# Mutations in an antibody Fv modelled against a YdhG-like protein

Target, a YdhG-like domain-containing protein from unclassified Candidatus Saccharibacteria: MHPLRPKVENIDEYLKLFPSDTQEKLEQIRTLIKESAPDTTETISYAIPCYKLGKKPVIYFAGYEKHVGIYPLPHNIDEAFEKELSSYVAGKGTLKFMLDQPLPIALIKKVILHKYAEAARNT

Starting Fv: VH: EVQLVESGGGLVQPGGSLRLSCAASGYDLEFSEVNWVRQAPGKGLEWVGRIITIIGLTQYSGKFKGRFTISADTSKNTAYLQMNSLRAEDTAVYYCAREADDDTTALSVWGQGTLVTVSS VL: DIQMTQSPSSLSASVGDRVTITCRSSQSLTNSSGNNYLEWYQQKPGKAPKLLIYKGSTLQSGVPSRFSGSGSGTDFTLTISSLQPEDFATYYCFQTYLHPYTFGQGTKVEIK

Backbone model:
């Protein structure tokens, strides 16, 4: 089911659209991005949270009824990293993390660092 | 230059199907979104739906009851509107339009439109 | 769904007239931060719509300053301070606050 949500201007407003359990997981992801990619700025792009390095998007994330998502998949990763991600890959560009499970913090941080490096190389 | 170009309109019989294309240029559709808006002859504008390509999210006006499907092929930088079970009331010019990536969130770029005529 | 009602449906005016078009929504388009998710579009016959105003009152780049938008909540207004020959067109309001997004029925501005 696709979410139906009012338009928001920033991540604080976005978080308030969700139940507290979902807010907590979204806030964990937000915190990891701020810690791992400190030169990025937070915004809303296409109705979902986004962090940019200058004008370049680094990472998007969103809340859903039963999961949270991180977008897009990291590029140019080795087989070991690909295997770590494989159980979380959904569709063609999504990392999906179920709300009834703890977030894999170390793995998500690894994804953020990789995507931050991708954006920095393409300046 | 950012551009959108619709194609695929034409004459189709009631109950038929038609697939419209929206070719994007000057930007990467993977990191963007596309709206479909239609206008029946002599009538007002009607939002059909959109795709936010990076997350694969589609949203529709409920008026179409699942008869229309929006998709995208990022390798071709093209969005699609698949229309099935067409009715005379679906006769319209179909536009694609995008929200700007930045702070505006408004439909600042429009294609020229493609005419779909549903007639016996 | 949010219904959008424009008034008037049509009007006749002369060059130089002040023109006011209103748009009323069935529920508020103002979020908790005070941002208005209402846009105004101009459309001439045979052409795609053109964005004039977004967020209720912000003028799109390249749009003449004789166009202005005002209002909040459920009541919004587009004003053309001195109508020009190129302004004879149909005007639409559009809300992007909640899905599905919806247009007003349009206001046709004609030559008197």
């Amino acid at each position: 089911m696709h979410p139906l949500r009012p338009k928001v201007e920033n991540i604080d407003e976005y978080l308030k659209l969700f139940p507290s359990d979902t807010q907590e997981k979204l806030e964990q992801i937000r915190t990891l991005i701020k810690e791992s990619a400190p030169d990025t700025t937070e915004t809303i792009s296409y109705a979902i949270p986004c962090y940019k390095l200058g004008k370049k998007p680094v990472i998007y994330f969103a809340g859903y009824e039963k999961h949270v998502g991180i977008y897009p998949l990291p590029h140019n990763i080795d087989e070991a990293f690909e295997k770590e991600l494989s159980s979380y890959v959904a569709g063609k560009g999504t990392l999906k993390f179920m709300l009834d499970q703890p977030l894999p913090i170390a793995l998500i941080k690894k994804v953020i660092l990789h995507k931050y490096a991708e954006a920095a190389r393409n300046t | 230059e950012v551009q959108l170009v619709e194609s695929g309109g034409g004459l189709v019989q009631p109950g038929g199907s038609l697939r419209l294309s929206c070719a994007a240029s000057g930007y990467d559709l993977e990191f963007s979104e596309v709206n479909w808006v239609r206008q029946a002859p002599g009538k007002g504008l009607e939002w059909v739906g959109r795709i936010i390509t990076i997350i694969g999210l589609t949203q529709y006006s409920g008026k179409f009851k699942g008869r229309f499907t929006i998709s995208a092929d990022t390798s071709k930088n093209t969005a699609y509107l698949q229309m099935n079970s067409l009715r005379a009331e679906d006769t319209a010019v179909y536009y694609c339009a995008r929200e700007a990536d930045d702070d505006t969130t408004a439909l600042s770029v429009w294609g020229q439109g493609t005419l779909v005529t549903v007639s016996s | 769904d949010i219904q959008m009602t424009q008034s008037p449906s049509s009007l006749s005016a002369s060059v130089g007239d002040r023109v006011t078009i209103t748009c009323r929504s069935s529920q508020s388009l103002t979020n908790s931060s005070g941002n208005n998710y209402l846009e105004w579009y101009q459309q001439k016959p045979g052409k795609a719509p053109k964005l004039l105003i977004y967020k209720g009152s912000t003028l799109q780049s390249g749009v003449p300053s004789r166009f202005s938008g005002s209002g909040s909540g459920t009541d919004f207004t587009l004003t053309i301070s001195s109508l020009q020959p190129e302004d004879f067109a149909t005007y639409y309001c559009f809300q992007t606050y909640l899905h599905p997004y919806t247009f007003g029925q349009g206001t046709k501005v004609e030559i008197k």

The site has two main parts. The target's N-terminal stretch, from His2 to the helical Glu13, carries exposed charges and mostly faces VL. A largely hydrophobic patch of Tyr46, Ile48, Tyr60, Tyr71 and Pro72 faces VH.

Binder residues are labelled VH or VL and numbered sequentially along each chain; unlabelled residues belong to the target. Nothing here has been tested at the bench, and all structures and binding effects are computed. Each variant is built on, and compared with, the best design so far, called the working design.

## 1. VH I52P + L57F

This variant is predicted to bind worse. In the starting CDR-H2, VH Ile52 rests against Tyr46 and VH Leu57 against His2. Proline may distort the loop and phenylalanine may crowd it, but the variant has no reliable pose in which to check either idea.

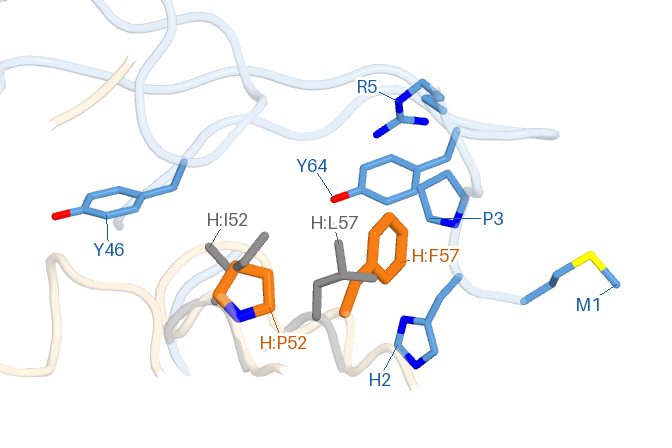
VH I52P + L57F laid onto the earlier pose near His2 and Tyr46, with old side chains gray, new ones orange and target residues blue. In every panel, a dashed line is a polar contact in that particular model; the description keeps to bonds found in a majority of the models.

## 2. VH G56P + VL Y37M

The pair is predicted to be neutral and is not kept. VL Tyr37 of CDR-L1 lies against Lys7 and Glu9 and hydrogen-bonds to the latter, whereas methionine makes no lasting contact. VH Pro56 grazes Thr94. The pose shifts: VH Leu57 gains Leu4, VL Lys55 loses its salt bridge with Glu9, and VL Leu98 leaves Pro6. The contacts do not explain why these losses are tolerated.

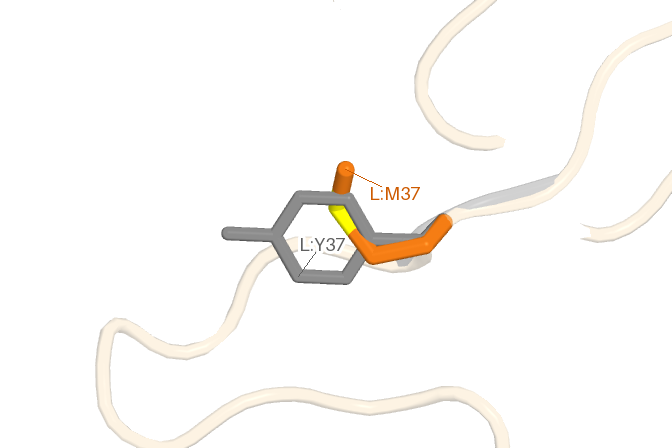
VL Y37M, with the old binder laid onto the new pose.

## 3. VL Y37F

Phenylalanine comes out behind in the prediction, and the complex cannot be placed with confidence. Only the hydroxyl is removed, which suggests that its hydrogen bond to Glu9 supports the starting pose. That bond is not an absolute requirement, since the methionine variant manages without it in a shifted pose.

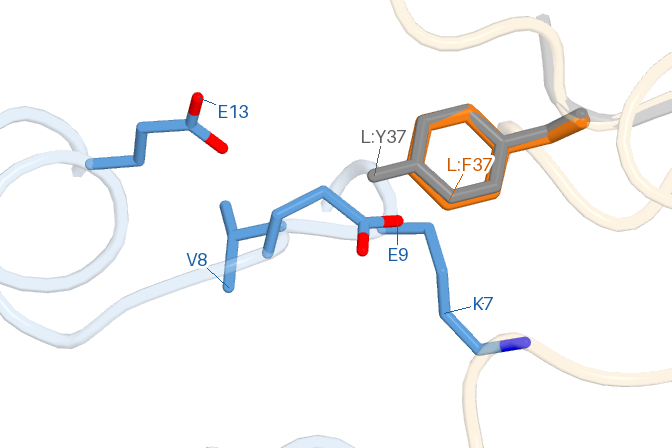
VL Y37F laid onto the earlier pose beside Lys7 and Glu9.

## 4. VH T58I + VL Y37R

The modelled interaction gets weaker, with no dependable pose. VH Thr58 only brushes His2, so the VL position has more to lose. Arginine could pair with Glu9, but it gives up the aromatic ring and brings positive charge close to Lys7. Neither mutation is isolated.

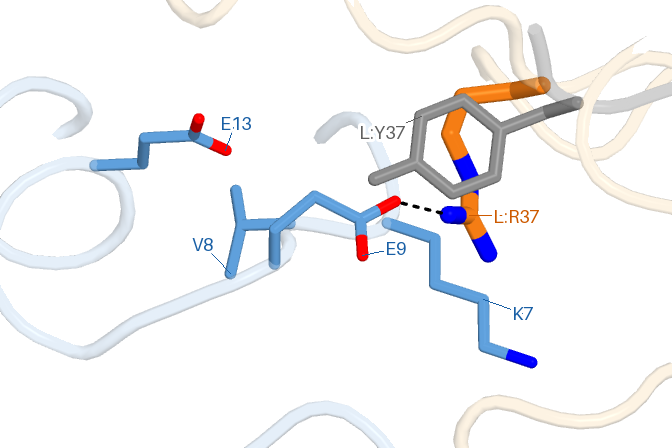
VL Y37R next to Lys7 and Glu9.

## 5. VH E33N + VL S33E + N35V

The combination is predicted to be deleterious, and its placement is uncertain. It alters VH Glu33 against Tyr46, VL Ser33 with its hydrogen bond to Glu13, and VL Asn35 against Glu9. A new carboxylate and a nonpolar side chain plausibly suit these target glutamates poorly.

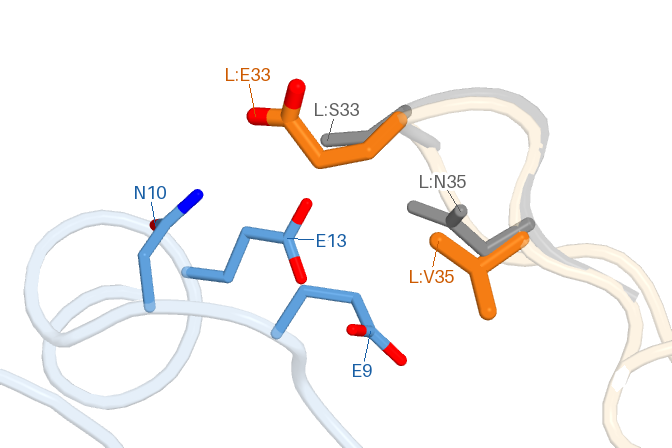
VL S33E + N35V laid onto the earlier pose near Glu9 and Glu13.

## 6. VH I52V + I55V + VL S33P

These mutations are predicted to bind worse together, and no clear pose emerges. The valines shorten side chains that cover Tyr46 (VH Ile52) and Ile48 and Tyr71 (VH Ile55). Proline removes the VL hydroxyl that bonds to Glu13. Any of these changes could contribute.

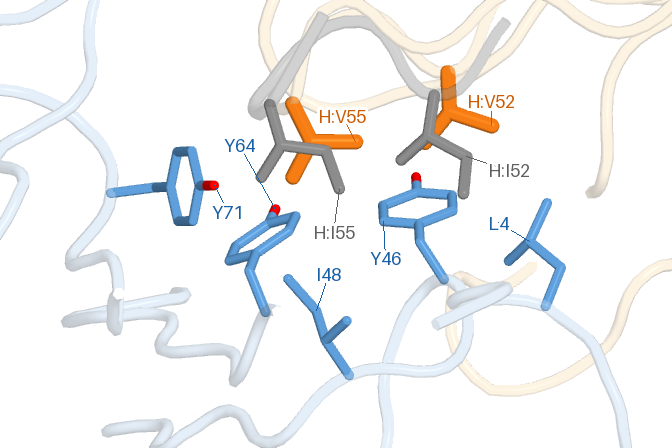
VH I52V + I55V beside Tyr46, Ile48 and Tyr71.

## 7. VH F31D

Aspartate comes out ahead in the prediction and enters the working design. The backbone hydrogen bond from this CDR-H1 position to Tyr46 fades to a slight touch. Elsewhere, VH Ile54 gains packing on Tyr46, VH Ile55 reaches Tyr60, and VL Thr96 forms a backbone hydrogen bond to Lys7. The benefit seems indirect: removing the bulky ring may let the other loops settle closer.

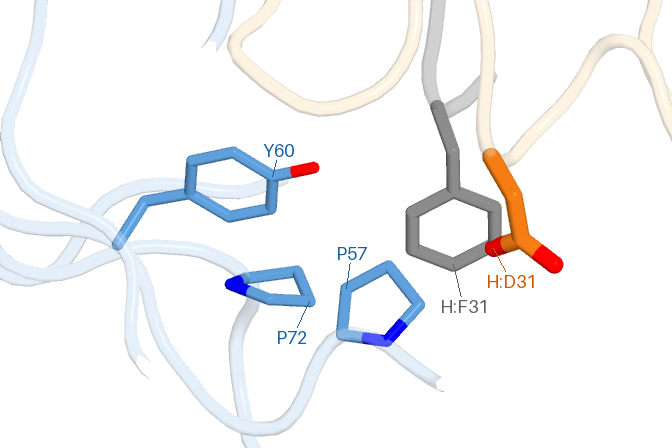
VH F31D near Pro57, Tyr60 and Pro72.

## 8. VH I55L

With leucine, the modelled interaction gets stronger, and the mutation is kept. The side chain retains Ile48, Tyr60 and Tyr71 and adds Tyr46. Leucine is the same size as isoleucine but branches farther from the backbone, which probably fits this aromatic patch more fully.

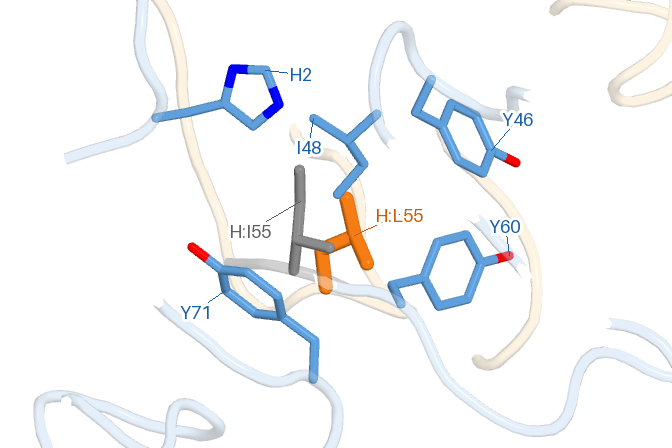
VH I55L among Tyr46, Ile48, Tyr60 and Tyr71.

## 9. VH L55V

Valine is predicted to be deleterious. It still meets Tyr60 and Tyr71 but loses Tyr46 and Ile48, and VL Asn31 and VL Asn35 lose hydrogen bonds to Glu9. Hydrophobicity alone appears insufficient here, as the side chain also needs reach. VH Leu55 stays.

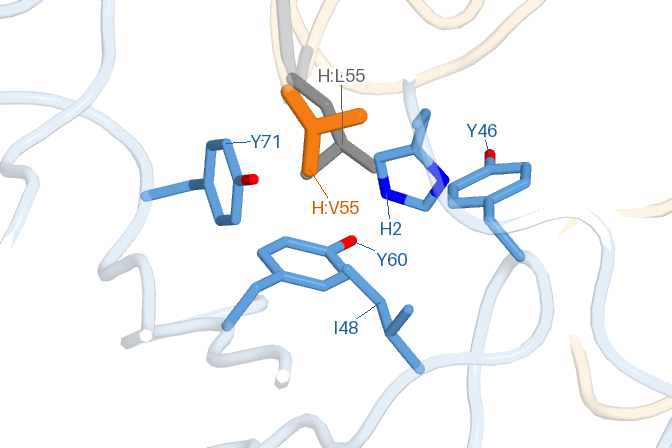
VH L55V facing Tyr46, Ile48, Tyr60 and Tyr71.

## 10. VH D102E + VL S32L + S33L

This variant falls behind in the prediction. In CDR-H3, the longer VH Glu102 keeps the salt bridge with Lys52 and adds packing against it. VL Leu32 loses the serine's faint contact with Glu13. VL Leu33 trades a hydrogen bond to Glu13 for packing and leaves Glu9, while VL Asn35 loses its bond to Glu9. The eroded polar network is the likeliest cause.

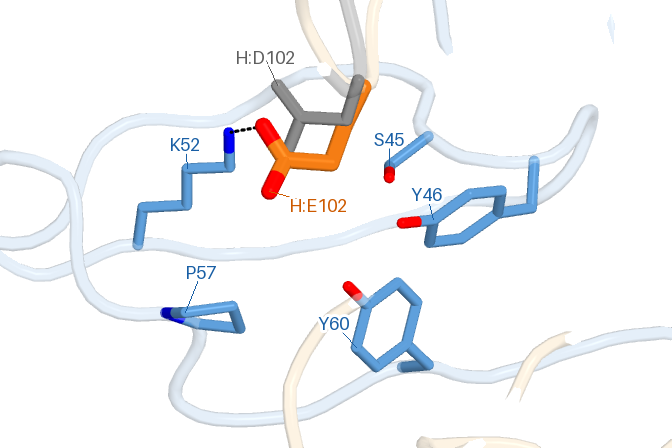
VH D102E near Ser45 and Lys52.

## 11. VH S32N

The predicted binding is essentially unchanged, so serine stays. Both side chains only skim Tyr46, consistent with a CDR-H1 position that contributes little in the current pose.

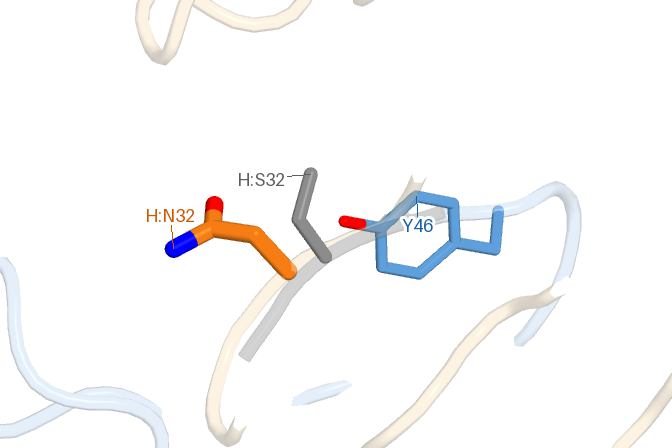
VH S32N beside Tyr46.

## 12. VL N31T + L98I + H99P

The trio is predicted to bind better and is carried forward. VL Thr31 gives up the asparagine's hydrogen bond to the Lys7 backbone, but keeps the bond to Glu9 and packs against both residues. In CDR-L3, VL Ile98 preserves contact with Arg5 and Pro6, VL Pro99 sits on Leu4 where histidine hardly reached, and VL Tyr97 gains packing on Lys7. A closer fit along the N-terminal stretch may explain the gain, which cannot be assigned to one mutation.

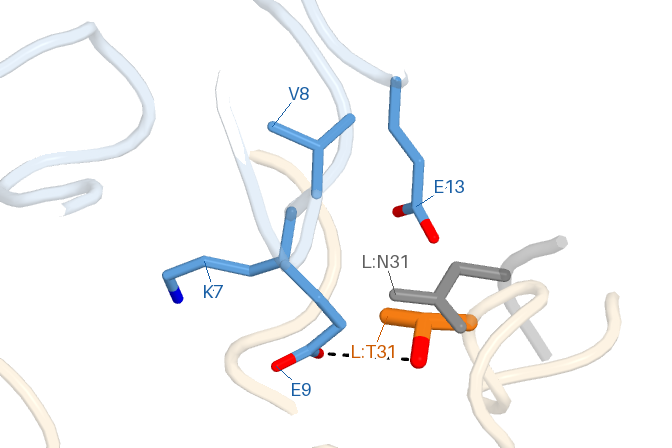
VL N31T beside Lys7 and Glu9.

## 13. VH E30T + VL N35K + Y37K

The modelled interaction gets far weaker, and no trustworthy pose remains. VH Glu30 has only marginal contact with His75, but VL Asn35 and VL Tyr37 both pack against and hydrogen-bond to Glu9. Lysines complement that residue in charge, yet these flexible chains may reproduce the fit poorly and repel each other or Lys7.

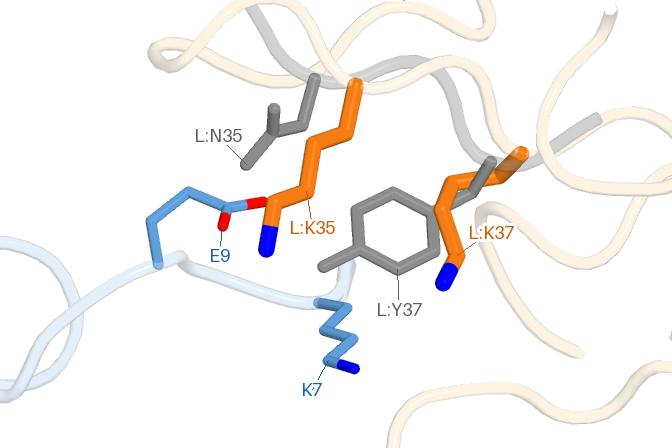
VL N35K + Y37K near Lys7 and Glu9.

## 14. VH D103S + VL T96L + I98D

The set is predicted to be deleterious. VH Ser103 loses the aspartate's salt bridge with Lys52, and VL Leu96 loses the backbone hydrogen bond to Lys7. VL Asp98 forms a salt bridge with Arg5 in place of packing on Arg5 and Pro6, and VL Pro99 comes off Leu4. The new ion pair and added packing of VH Ile54 on Pro72 apparently do not offset these losses.

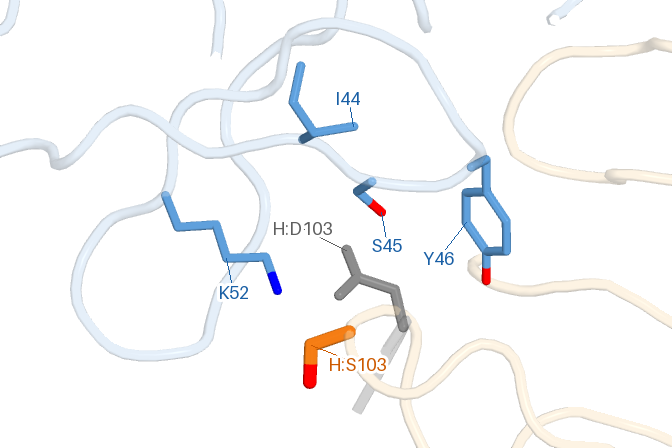
VH D103S near Ser45 and Lys52.

## 15. VH T105Q + VL S32L

This pair comes out ahead in the prediction and is kept. VH Gln105 just reaches Lys7, where threonine had no stable contact, and VL Leu32 replaces a hydrogen bond to Glu13 with packing. VH Asp102 gains contact with Ser45, while VH Asp103 loses its salt bridge with Lys52 and VL Tyr97 its packing on Lys7. These mixed changes do not clearly explain the gain. VL S32L also occurs in variant 10, so its value may depend on context, such as retaining VL Ser33.

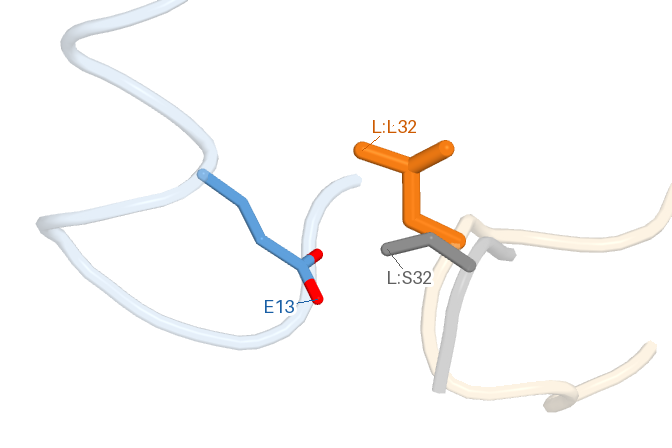
VL S32L beside Glu13.

## Final design and what the target favors

The best design is variant 15, carrying VH F31D + I55L + T105Q and VL N31T + S32L + L98I + H99P. It is predicted to bind far better than the starting Fv, with a confidently modelled interface.

Final Fv: VH: EVQLVESGGGLVQPGGSLRLSCAASGYDLEDSEVNWVRQAPGKGLEWVGRIITILGLTQYSGKFKGRFTISADTSKNTAYLQMNSLRAEDTAVYYCAREADDDTQALSVWGQGTLVTVSS VL: DIQMTQSPSSLSASVGDRVTITCRSSQSLTTLSGNNYLEWYQQKPGKAPKLLIYKGSTLQSGVPSRFSGSGSGTDFTLTISSLQPEDFATYYCFQTYIPPYTFGQGTKVEIK

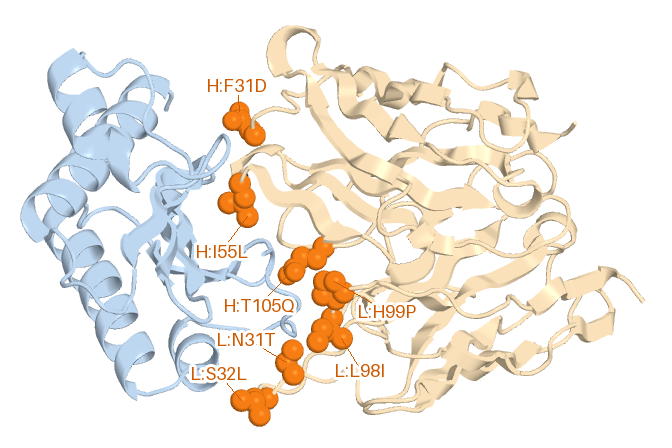
The final complex, with the target pale blue, the binder pale orange and side chains that differ from the start as orange spheres.

On the aromatic patch, the predictions favor aliphatic CDR-H2 side chains: VH Ile52, Ile54, Leu57 and particularly Leu55, which spans Tyr46, Ile48, Tyr60 and Tyr71. Nearby, they prefer aspartate to phenylalanine at VH 31. Acidic VH Asp102 and VH Asp103 pair with Lys52 and Lys55, respectively.

Along the N-terminal stretch, the favored design offers uncharged hydrogen-bonding groups, with VL Thr31, Asn35 and Tyr37 at Glu9 and VL Ser33 at Glu13. VL Thr96 and VL Tyr97 hold Lys7 through backbone hydrogen bonds, while nonpolar VL Ile98 and VL Pro99 cover Leu4 to Pro6.

The predictions most directly disfavor valine at VH 55 and phenylalanine at VL 37. Combined mutations also argue, less conclusively, against losing the VL Ser33 hydroxyl or replacing fitted side chains at VL 35, 37 and 98 with charged ones, even when an opposite charge lies nearby.